Mutating a helical minibinder against a DUF2267 protein

A tyrosine, followed by a proline on the same helix, marked the binding site on the DUF2267 domain-containing protein from Desulfocurvibacter africanus. Around it lay acidic side chains and a proline-rich loop.

Target sequence: MRYEQFVESVRERAGIESRREAEQTVEAFLGTLGERLPRTERDGLEAQLPNQLKNMFSCDRGTDRYDLEEFYNRAEKRMKIGYPQALERCKAVAGVLKDAVSEAYIKKVLHGLPAEYEELFGMREPGPLSPGTPEGDRGH

Starting binder sequence: NKKKKKIKRLEKKLKRFKEQFVVYAKRFAKYEKKVKKKPTKSLKKKLRTLRRIIKSLIKFIKKLEKRLKKLKSQ

Here is the predicted structure of the unmutated complex.
Amino acid sequence: MRYEQFVESVRERAGIESRREAEQTVEAFLGTLGERLPRTERDGLEAQLPNQLKNMFSCDRGTDRYDLEEFYNRAEKRMKIGYPQALERCKAVAGVLKDAVSEAYIKKVLHGLPAEYEELFGMREPGPLSPGTPEGDRGH
Amino acid sequence: NKKKKKIKRLEKKLKRFKEQFVVYAKRFAKYEKKVKKKPTKSLKKKLRTLRRIIKSLIKFIKKLEKRLKKLKSQ
């Protein structure tokens, strides 16, 4: 999937009016995801994306381990919108990302994350189950 | 026609956020029970986070309901 197609798919799926805001949404999501992913999964995902999206994973630090609710909180801060809208936009970008790479590869990425991250990619129904604790990362 | 399309889009959005509210309300109730059993600092922090999220959801849902009511009355 090319960069322009990716951004337009996010714009449509998230109901965003402007292309610029959709680009900012994509950047905020990938920046947050880049912080969260273990290094190996981050590098492997980055390698499958168009060049402009690769730059949005820019994180030279180690992995910040946090649950899905903190993921949405961090994305909210980068998107500069409220939590409910940030959650919806994150799910939209995650869905387009799953289409752009493959479901099989996203499953590999999710093995390195707490189980609730399956909700982010629409691969698990939301429920009353406990999201992972700060130490609830599955590891590698 | 354009107005009807906007109303339907907002109604779908409102439904999604009400479903999101139900999810977080259930999570809050679950953690509330856990805190009663074993009041740890991390569980109390989680409860505060969920309360903030629920308040944000209620505020956003009310905003959407107000906008939808206004569009339907035009």
């Amino acid at each position: 999937m090319r960069y322009e197609q990716f951004v337009e798919s996010v714009r449509e799926r998230a109901g965003i009016e402007s292309r610029r805001e959709a680009e900012q949404t994509v950047e905020a999501f990938l920046g947050t995801l880049g912080e969260r992913l273990p290094r190996t999964e981050r590098d492997g995902l980055e390698a499958q994306l168009p060049n402009q999206l690769k730059n949005m994973f820019s994180c030279d630090r180690g992995t910040d381990r946090y649950d899905l609710e903190e993921f949405y909180n961090r994305a909210e801060k980068r998107m500069k919108i409220g939590y409910p809208q940030a959650l919806e936009r994150c799910k939209a970008v995650a869905g387009v990302l799953k289409d752009a790479v493959s479901e099989a590869y996203i499953k590999k990425v999710l093995h390195g994350l707490p189980a609730e991250y399956e909700e982010l990619f629409g691969m698990r129904e939301p429920g009353p189950l406990s999201p992972g604790t700060p130490e609830g990362d599955r590891g590698h | 026609n354009k107005k009807k399309k906007k109303i339907k889009r907002l109604e779908k959005k409102l439904k999604r956020f009400k479903e999101q509210f139900v999810v977080y309300a259930k999570r809050f109730a679950k953690y509330e029970k856990k805190v009663k059993k074993k009041p740890t600092k991390s569980l109390k922090k989680k409860l505060r986070t969920l309360r903030r999220i629920i308040k944000s959801l209620i505020k956003f849902i009310k905003k959407l309901e107000k906008r939808l009511k206004k569009l339907k009355s035009q």

All structures and binding changes here were computed, and none was checked by measurement. The 74-residue binder met the target with two helices. Each variant was made from, and compared with, the baseline, meaning the best design up to that point. Mutated positions belong to the binder, and the residues they touched belong to the target.

1. The first variant combined F17K and K34Q in helix 1. Phe17 had rested against target Pro84 and Glu88, while Lys34 had no stable partner. Carrying both, the binder was predicted to attach far less firmly. It could not be placed reliably, so no contacts explained the loss, and neither mutation could be blamed alone.

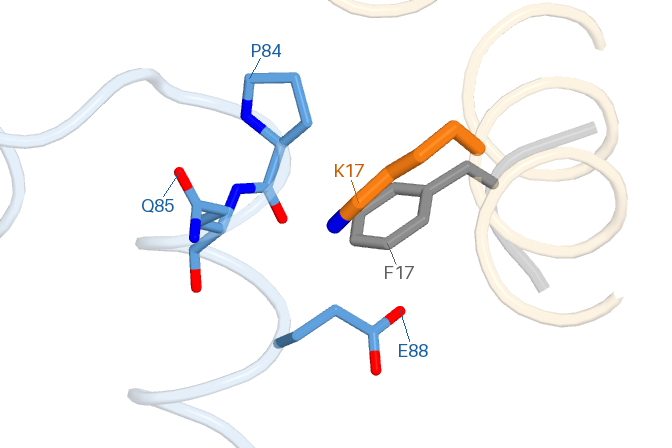
F17K is shown near target Pro84, Gln85 and Glu88, with the old side chain gray, the new one orange and target residues blue. Throughout, dashed lines are the polar contacts of just the one model drawn; a bond that most other predictions lack is treated as absent in the text.

2. S56V replaced a helix 2 serine that only grazed target Tyr83 and Pro84. The model indicated that this strongly disfavored complex formation, and it gave no dependable binding arrangement. Valine is bulkier than serine and lacks its hydroxyl, so the position may have needed a small or polar side chain.

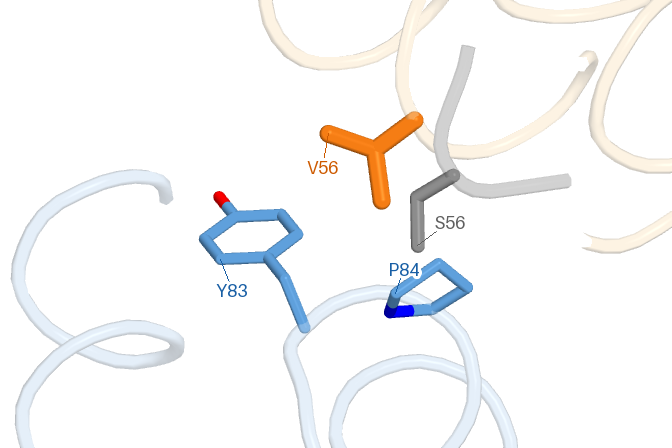
S56V is shown beside target Tyr83 and Pro84.

3. Y24F came with L57R. Tyr24 had lain against target Glu69, Tyr83 and Leu87, hydrogen-bonding to Tyr83, and Leu57 had covered Pro84. The binder was now expected to bind much less readily. Its placement was uncertain, but a charged arginine plausibly suited the nonpolar proline ring poorly.

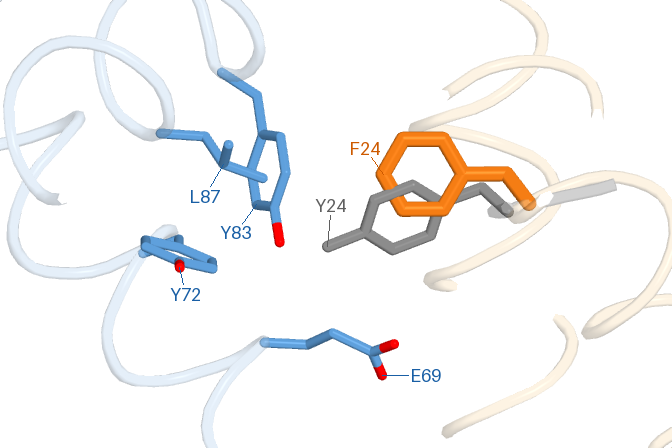
Y24F is shown near target Glu69, Tyr83 and Leu87, with the variant laid onto the earlier design's pose.

4. F60Y added a hydroxyl to a helix 2 ring that sat against target Pro84 and Gln85. With it, the binder was predicted to attach more firmly, and this became the baseline. Tyr60 kept both contacts, also touched Gly82, and hydrogen-bonded to that glycine's backbone. The gain probably came from reaching a polar partner without giving up the ring's fit.

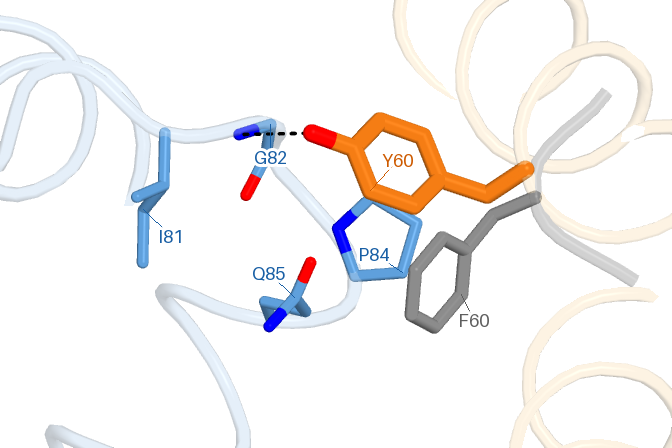
F60Y is shown with target Gly82, Pro84 and Gln85.

5. V23A and I53E changed a valine touching target Pro126 in the loop and an isoleucine touching Tyr83. In the model, the pair disfavored complex formation. The binder shifted, with Ala23 meeting Pro126 and Gly127 and Glu53 still against Tyr83. New links from binder Lys13 to target Glu88 and binder Gln20 to target Lys91 did not compensate. Putting a carboxylate against an aromatic ring, near acidic target residues, may have been the cost.

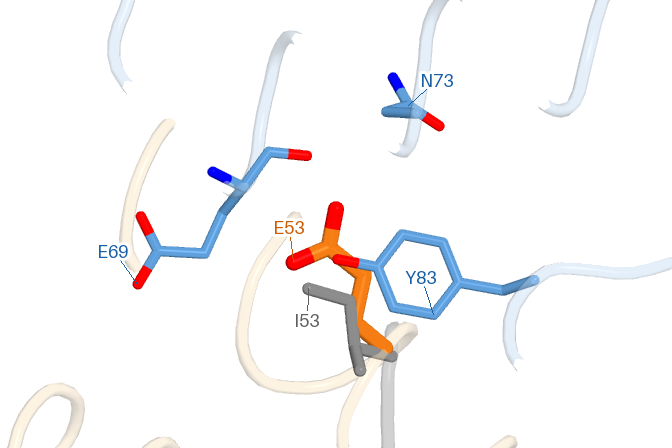
I53E is shown among target Glu69, Asn73 and Tyr83.

6. Y24F was next paired with L50I. Tyr24 still held target Glu69, Tyr83 and Leu87, while Leu50 merely brushed Glu69. This variant was expected to bind less readily. Phe24 retained only Leu87, and Ile50 lightly touched Ser130. The thinner contact around Tyr83 may have mattered, though the two mutations were not separated.

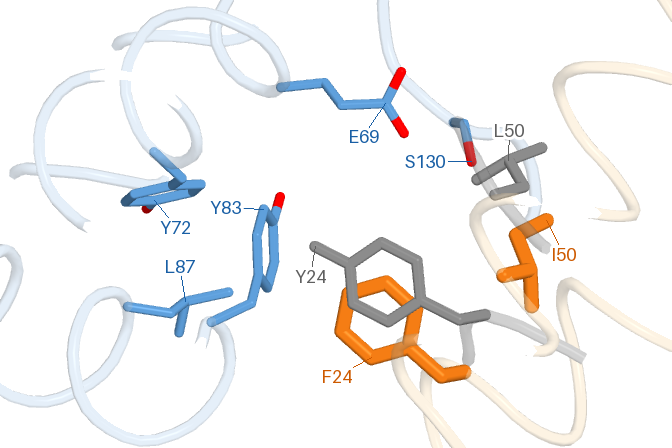
Y24F and L50I are shown with target Glu69, Tyr83, Leu87 and Ser130.

7. K30Y and T49L altered a lysine lying against target Pro128 and a threonine just within reach of Glu69 and Asn73. Carrying them, the binder was predicted to hold more firmly, and both entered the baseline. Tyr30 settled on Leu129 and Leu49 made fuller contact with Glu69 and Asn73, although binder Arg27 left Pro128. Either larger side chain could have helped by covering more surface.

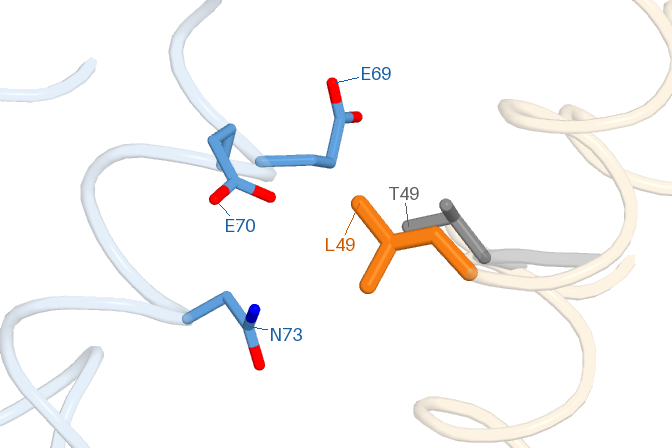
T49L is shown beside target Glu69, Glu70 and Asn73.

8. This variant combined K13F, Q20Y, R27M and Y60F. Lys13 had hydrogen-bonded to target Gln85, and Gln20 had touched Pro84 and Leu87, bonding to the proline's backbone. Arg27 had formed salt bridges with Glu69 and Glu119, and Tyr60 had bonded to Gly82. Computed complex formation was about unaffected, so the baseline stood. Phe13 met Glu88, Tyr20 touched Leu87 and bonded to Glu88, Met27 lay against Glu69 and Pro128, and Phe60 kept Pro84 and Gln85. New packing may have offset the lost polar links.

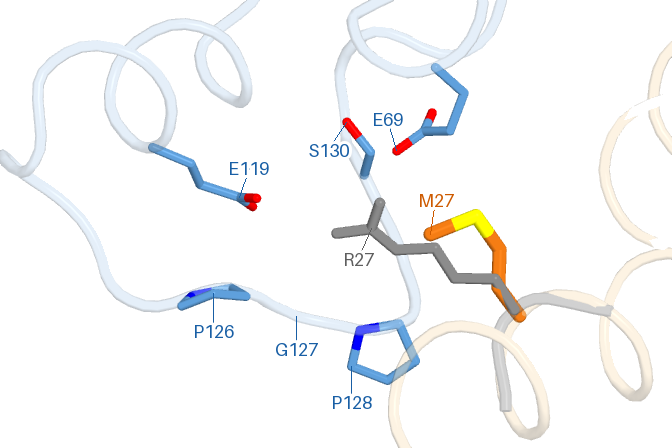
R27M is shown with target Glu69, Glu119 and Pro128.

9. Y24F, K26A, A29L and L57Y were made together. Tyr24 had contacted target Glu69, Tyr83 and Leu87, Lys26 had touched Pro128, Leu57 had covered Pro84, and Ala29 had no regular partner. The binder was expected to bind more readily, and all four were carried forward. Phe24 kept its neighbors without the hydrogen bond, Ala26 stayed on Pro128, and Leu29 remained free. Tyr57 spanned Tyr83 and Pro84. Elsewhere, binder Ser56 bonded to the Tyr83 backbone and Arg27 regained Pro128, while Gln20 left Pro84 and Leu87. Wider coverage by Tyr57 was a plausible but unisolated cause. Since Y24F also appeared in variants that fared worse, its effect seemed to depend on its company.

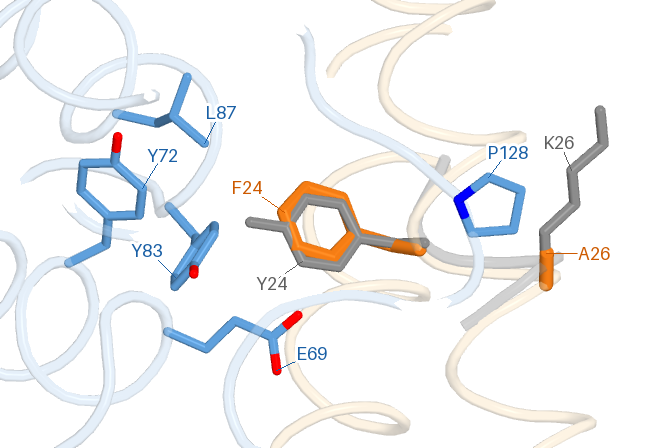
Y24F and K26A are shown with target Glu69, Tyr83, Leu87 and Pro128.

10. K12A and F17Q replaced a lysine with no lasting contact and the ring against target Pro84 and Glu88. The binder was predicted to attach about as firmly, and neither was kept. Ala12 stayed free, and Gln17 only skimmed the ring's former partners. Binder Gln20 and Ser56 traded hydrogen bonds for packing on target Leu87 and Pro84, respectively. An aromatic ring at 17 therefore seemed dispensable in this background.

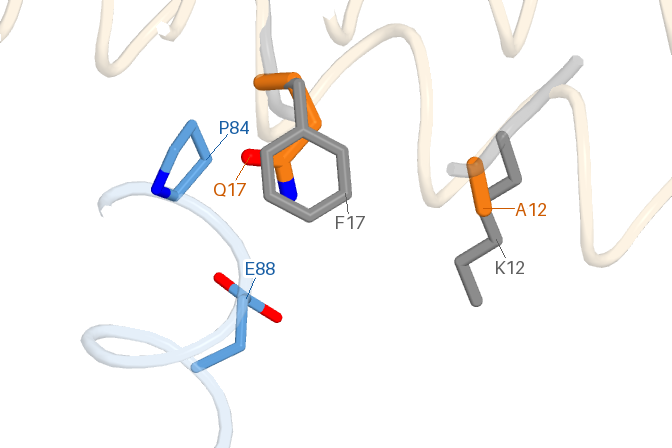
F17Q and K12A are shown, with target Pro84 and Glu88.

11. L43R changed a helix 2 leucine that had no consistent target contact. In the model it left complex formation essentially unaffected, and it was not retained. Arg43 did form a salt bridge with target Glu135. Such a pair at the edge of an interface may gain little, because water already solvates both charges well.

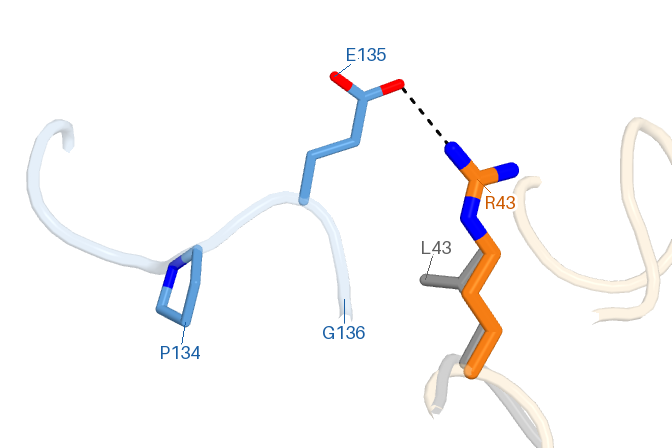
L43R is shown near target Pro134, Glu135 and Gly136.

12. K46D and R52H changed two basic residues in helix 2. Lys46 had formed salt bridges with target Asp67 and Glu69, while Arg52 had paired with Glu76 and hydrogen-bonded to Asn73. The variant was expected to bind far less readily. Asp46 found no partner, and His52 made only a hydrogen bond to Glu76. The binder shifted, pulling its Ala26 off target Pro128 and its Arg27 off Glu119 and Gly127. Replacing positive charges with an acid and a mostly neutral ring probably spoiled the match to this acidic patch.

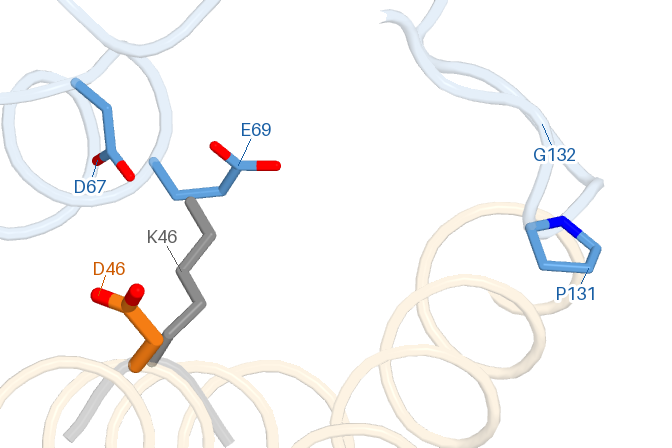
K46D is shown near target Asp67 and Glu69.

13. R27A, Y30H, K46R and S56F came together. Arg27 had linked target Glu69, Glu119, Gly127 and Pro128, and Tyr30 had touched Leu129. Lys46 had held Asp67 and Glu69, and Ser56 had bonded to the Tyr83 backbone. Carrying this set, the binder was predicted to attach much less firmly. It took a different pose, with Ala27 on Pro126, His30 on Pro128 and Phe56 on Tyr83 and Pro84. Arg46 reached Glu119 and Pro126 but approached the like-charged target Arg124. Lost reach at 27 and added bulk at 56 were both plausible causes.

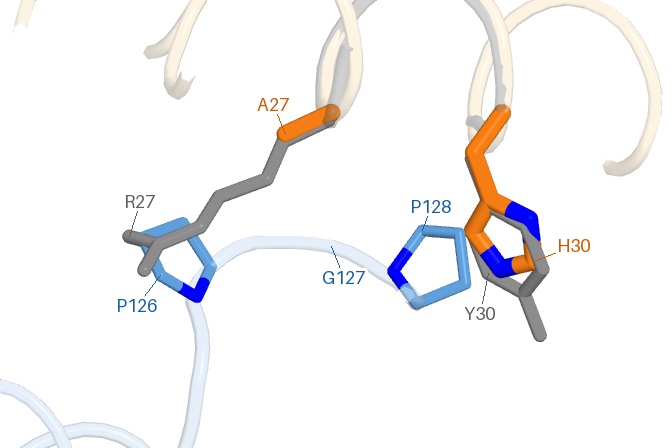
R27A and Y30H are shown near target Pro126, Gly127 and Pro128, with the old binder laid onto the new pose.

14. E19W and K34L replaced helix 1 residues that had no persistent contact with the target. Computed complex formation was about the same, and the baseline stayed. Neither Trp19 nor Leu34 found a partner, which suggested that nonpolar bulk added little where it did not engage the target.

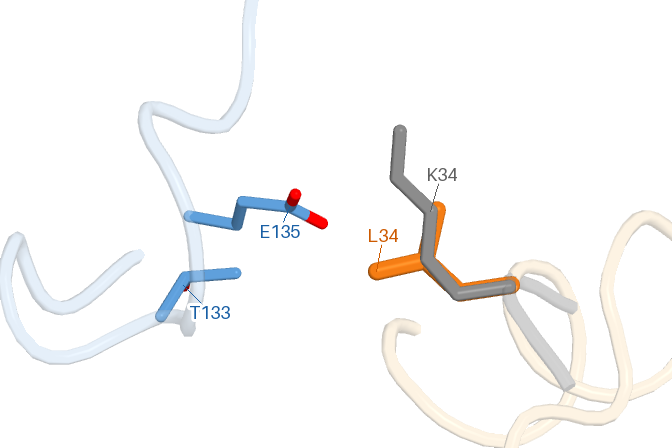
K34L is shown near target Thr133 and Glu135.

15. F17Q was paired with R67E. Phe17 had touched target Pro84 and Glu88, whereas binder Arg67 lay outside the interface. The binder was expected to bind about as before, and the pair was set aside. Gln17 hydrogen-bonded to target Glu88, and binder Glu67 stayed free. Binder Gln20 and Ser56 again exchanged hydrogen bonds for packing, so those bonds seemed replaceable.

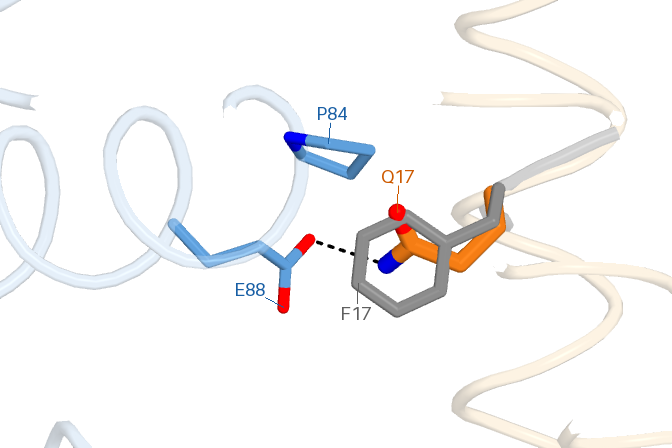
F17Q is shown with target Pro84 and Glu88.

16. F17L, V23L, F24R and L50E were combined. Phe17 had touched target Pro84 and Glu88, and Val23 had met Gly127. Phe24 had rested on Glu69, Tyr83 and Leu87, and Leu50 had grazed Glu69. The binder was predicted to attach far less firmly. Its pose shifted, leaving Leu17 and Leu23 with only glancing contacts. Arg24 paired with Glu69 and bonded to Tyr83 but lost Leu87, while Glu50 sat close to the like-charged Glu69. Binder Arg27 also lost target Glu119. Repulsion and poorer packing may have outweighed the new polar links.

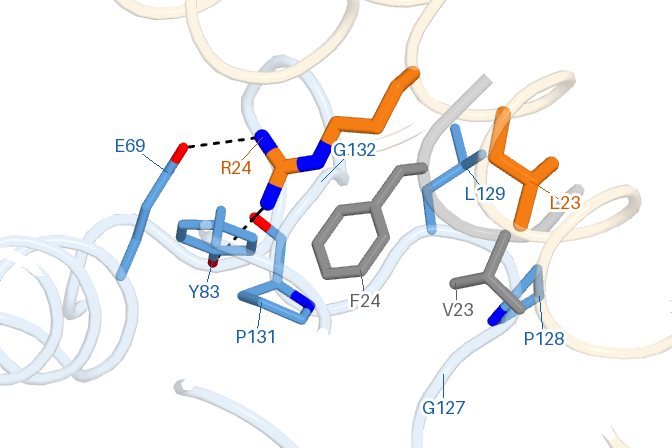
F24R and V23L are shown with target Glu69, Tyr83, Gly127 and Pro128.

The best design overall was variant 9, carrying Y24F, K26A, A29L, K30Y, T49L, L57Y and F60Y. It was predicted to bind far better than the starting binder, with a confidently modelled interface.

Final binder sequence: NKKKKKIKRLEKKLKRFKEQFVVFAARFLYYEKKVKKKPTKSLKKKLRLLRRIIKSYIKYIKKLEKRLKKLKSQ

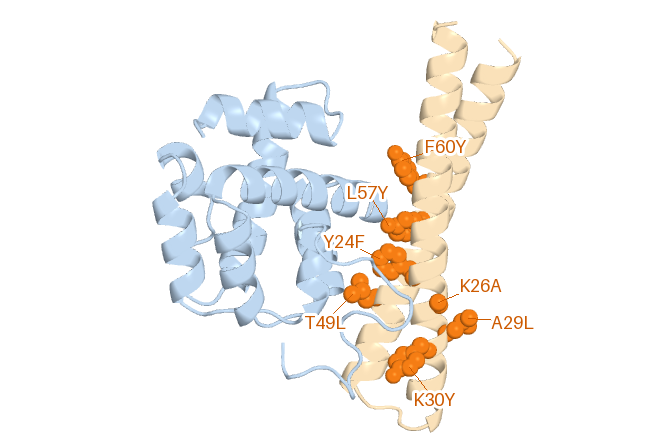
The whole final complex is shown with the target pale blue, the binder pale orange and the side chains that differ from the start as orange spheres.

The predictions favored covering target Tyr83, Pro84 and Leu87 with aromatic residues at binder positions 24, 57 and 60, and a nonpolar one at 53. Tyrosine at 60 was the only individually demonstrated predicted gain, although its bond to target Gly82 was not evident in the final model. Position 56 did best as a small serine, while 17 accepted phenylalanine or glutamine.

Around that core, the predictions favored Lys46 and Arg52 facing target Asp67, Glu69 and Glu76, with Leu49 nearby. Position 27 suited a long side chain, preferably the arginine reaching target Glu69 and Glu119, though methionine was tolerated in one combination. Tyr30 against target Leu129 extended the contact along the loop. The changes to avoid, mostly inferred from combined mutations, were charges at 24, 53 or 57, acids at 46 or 50, lysine at 17, and larger side chains at 56.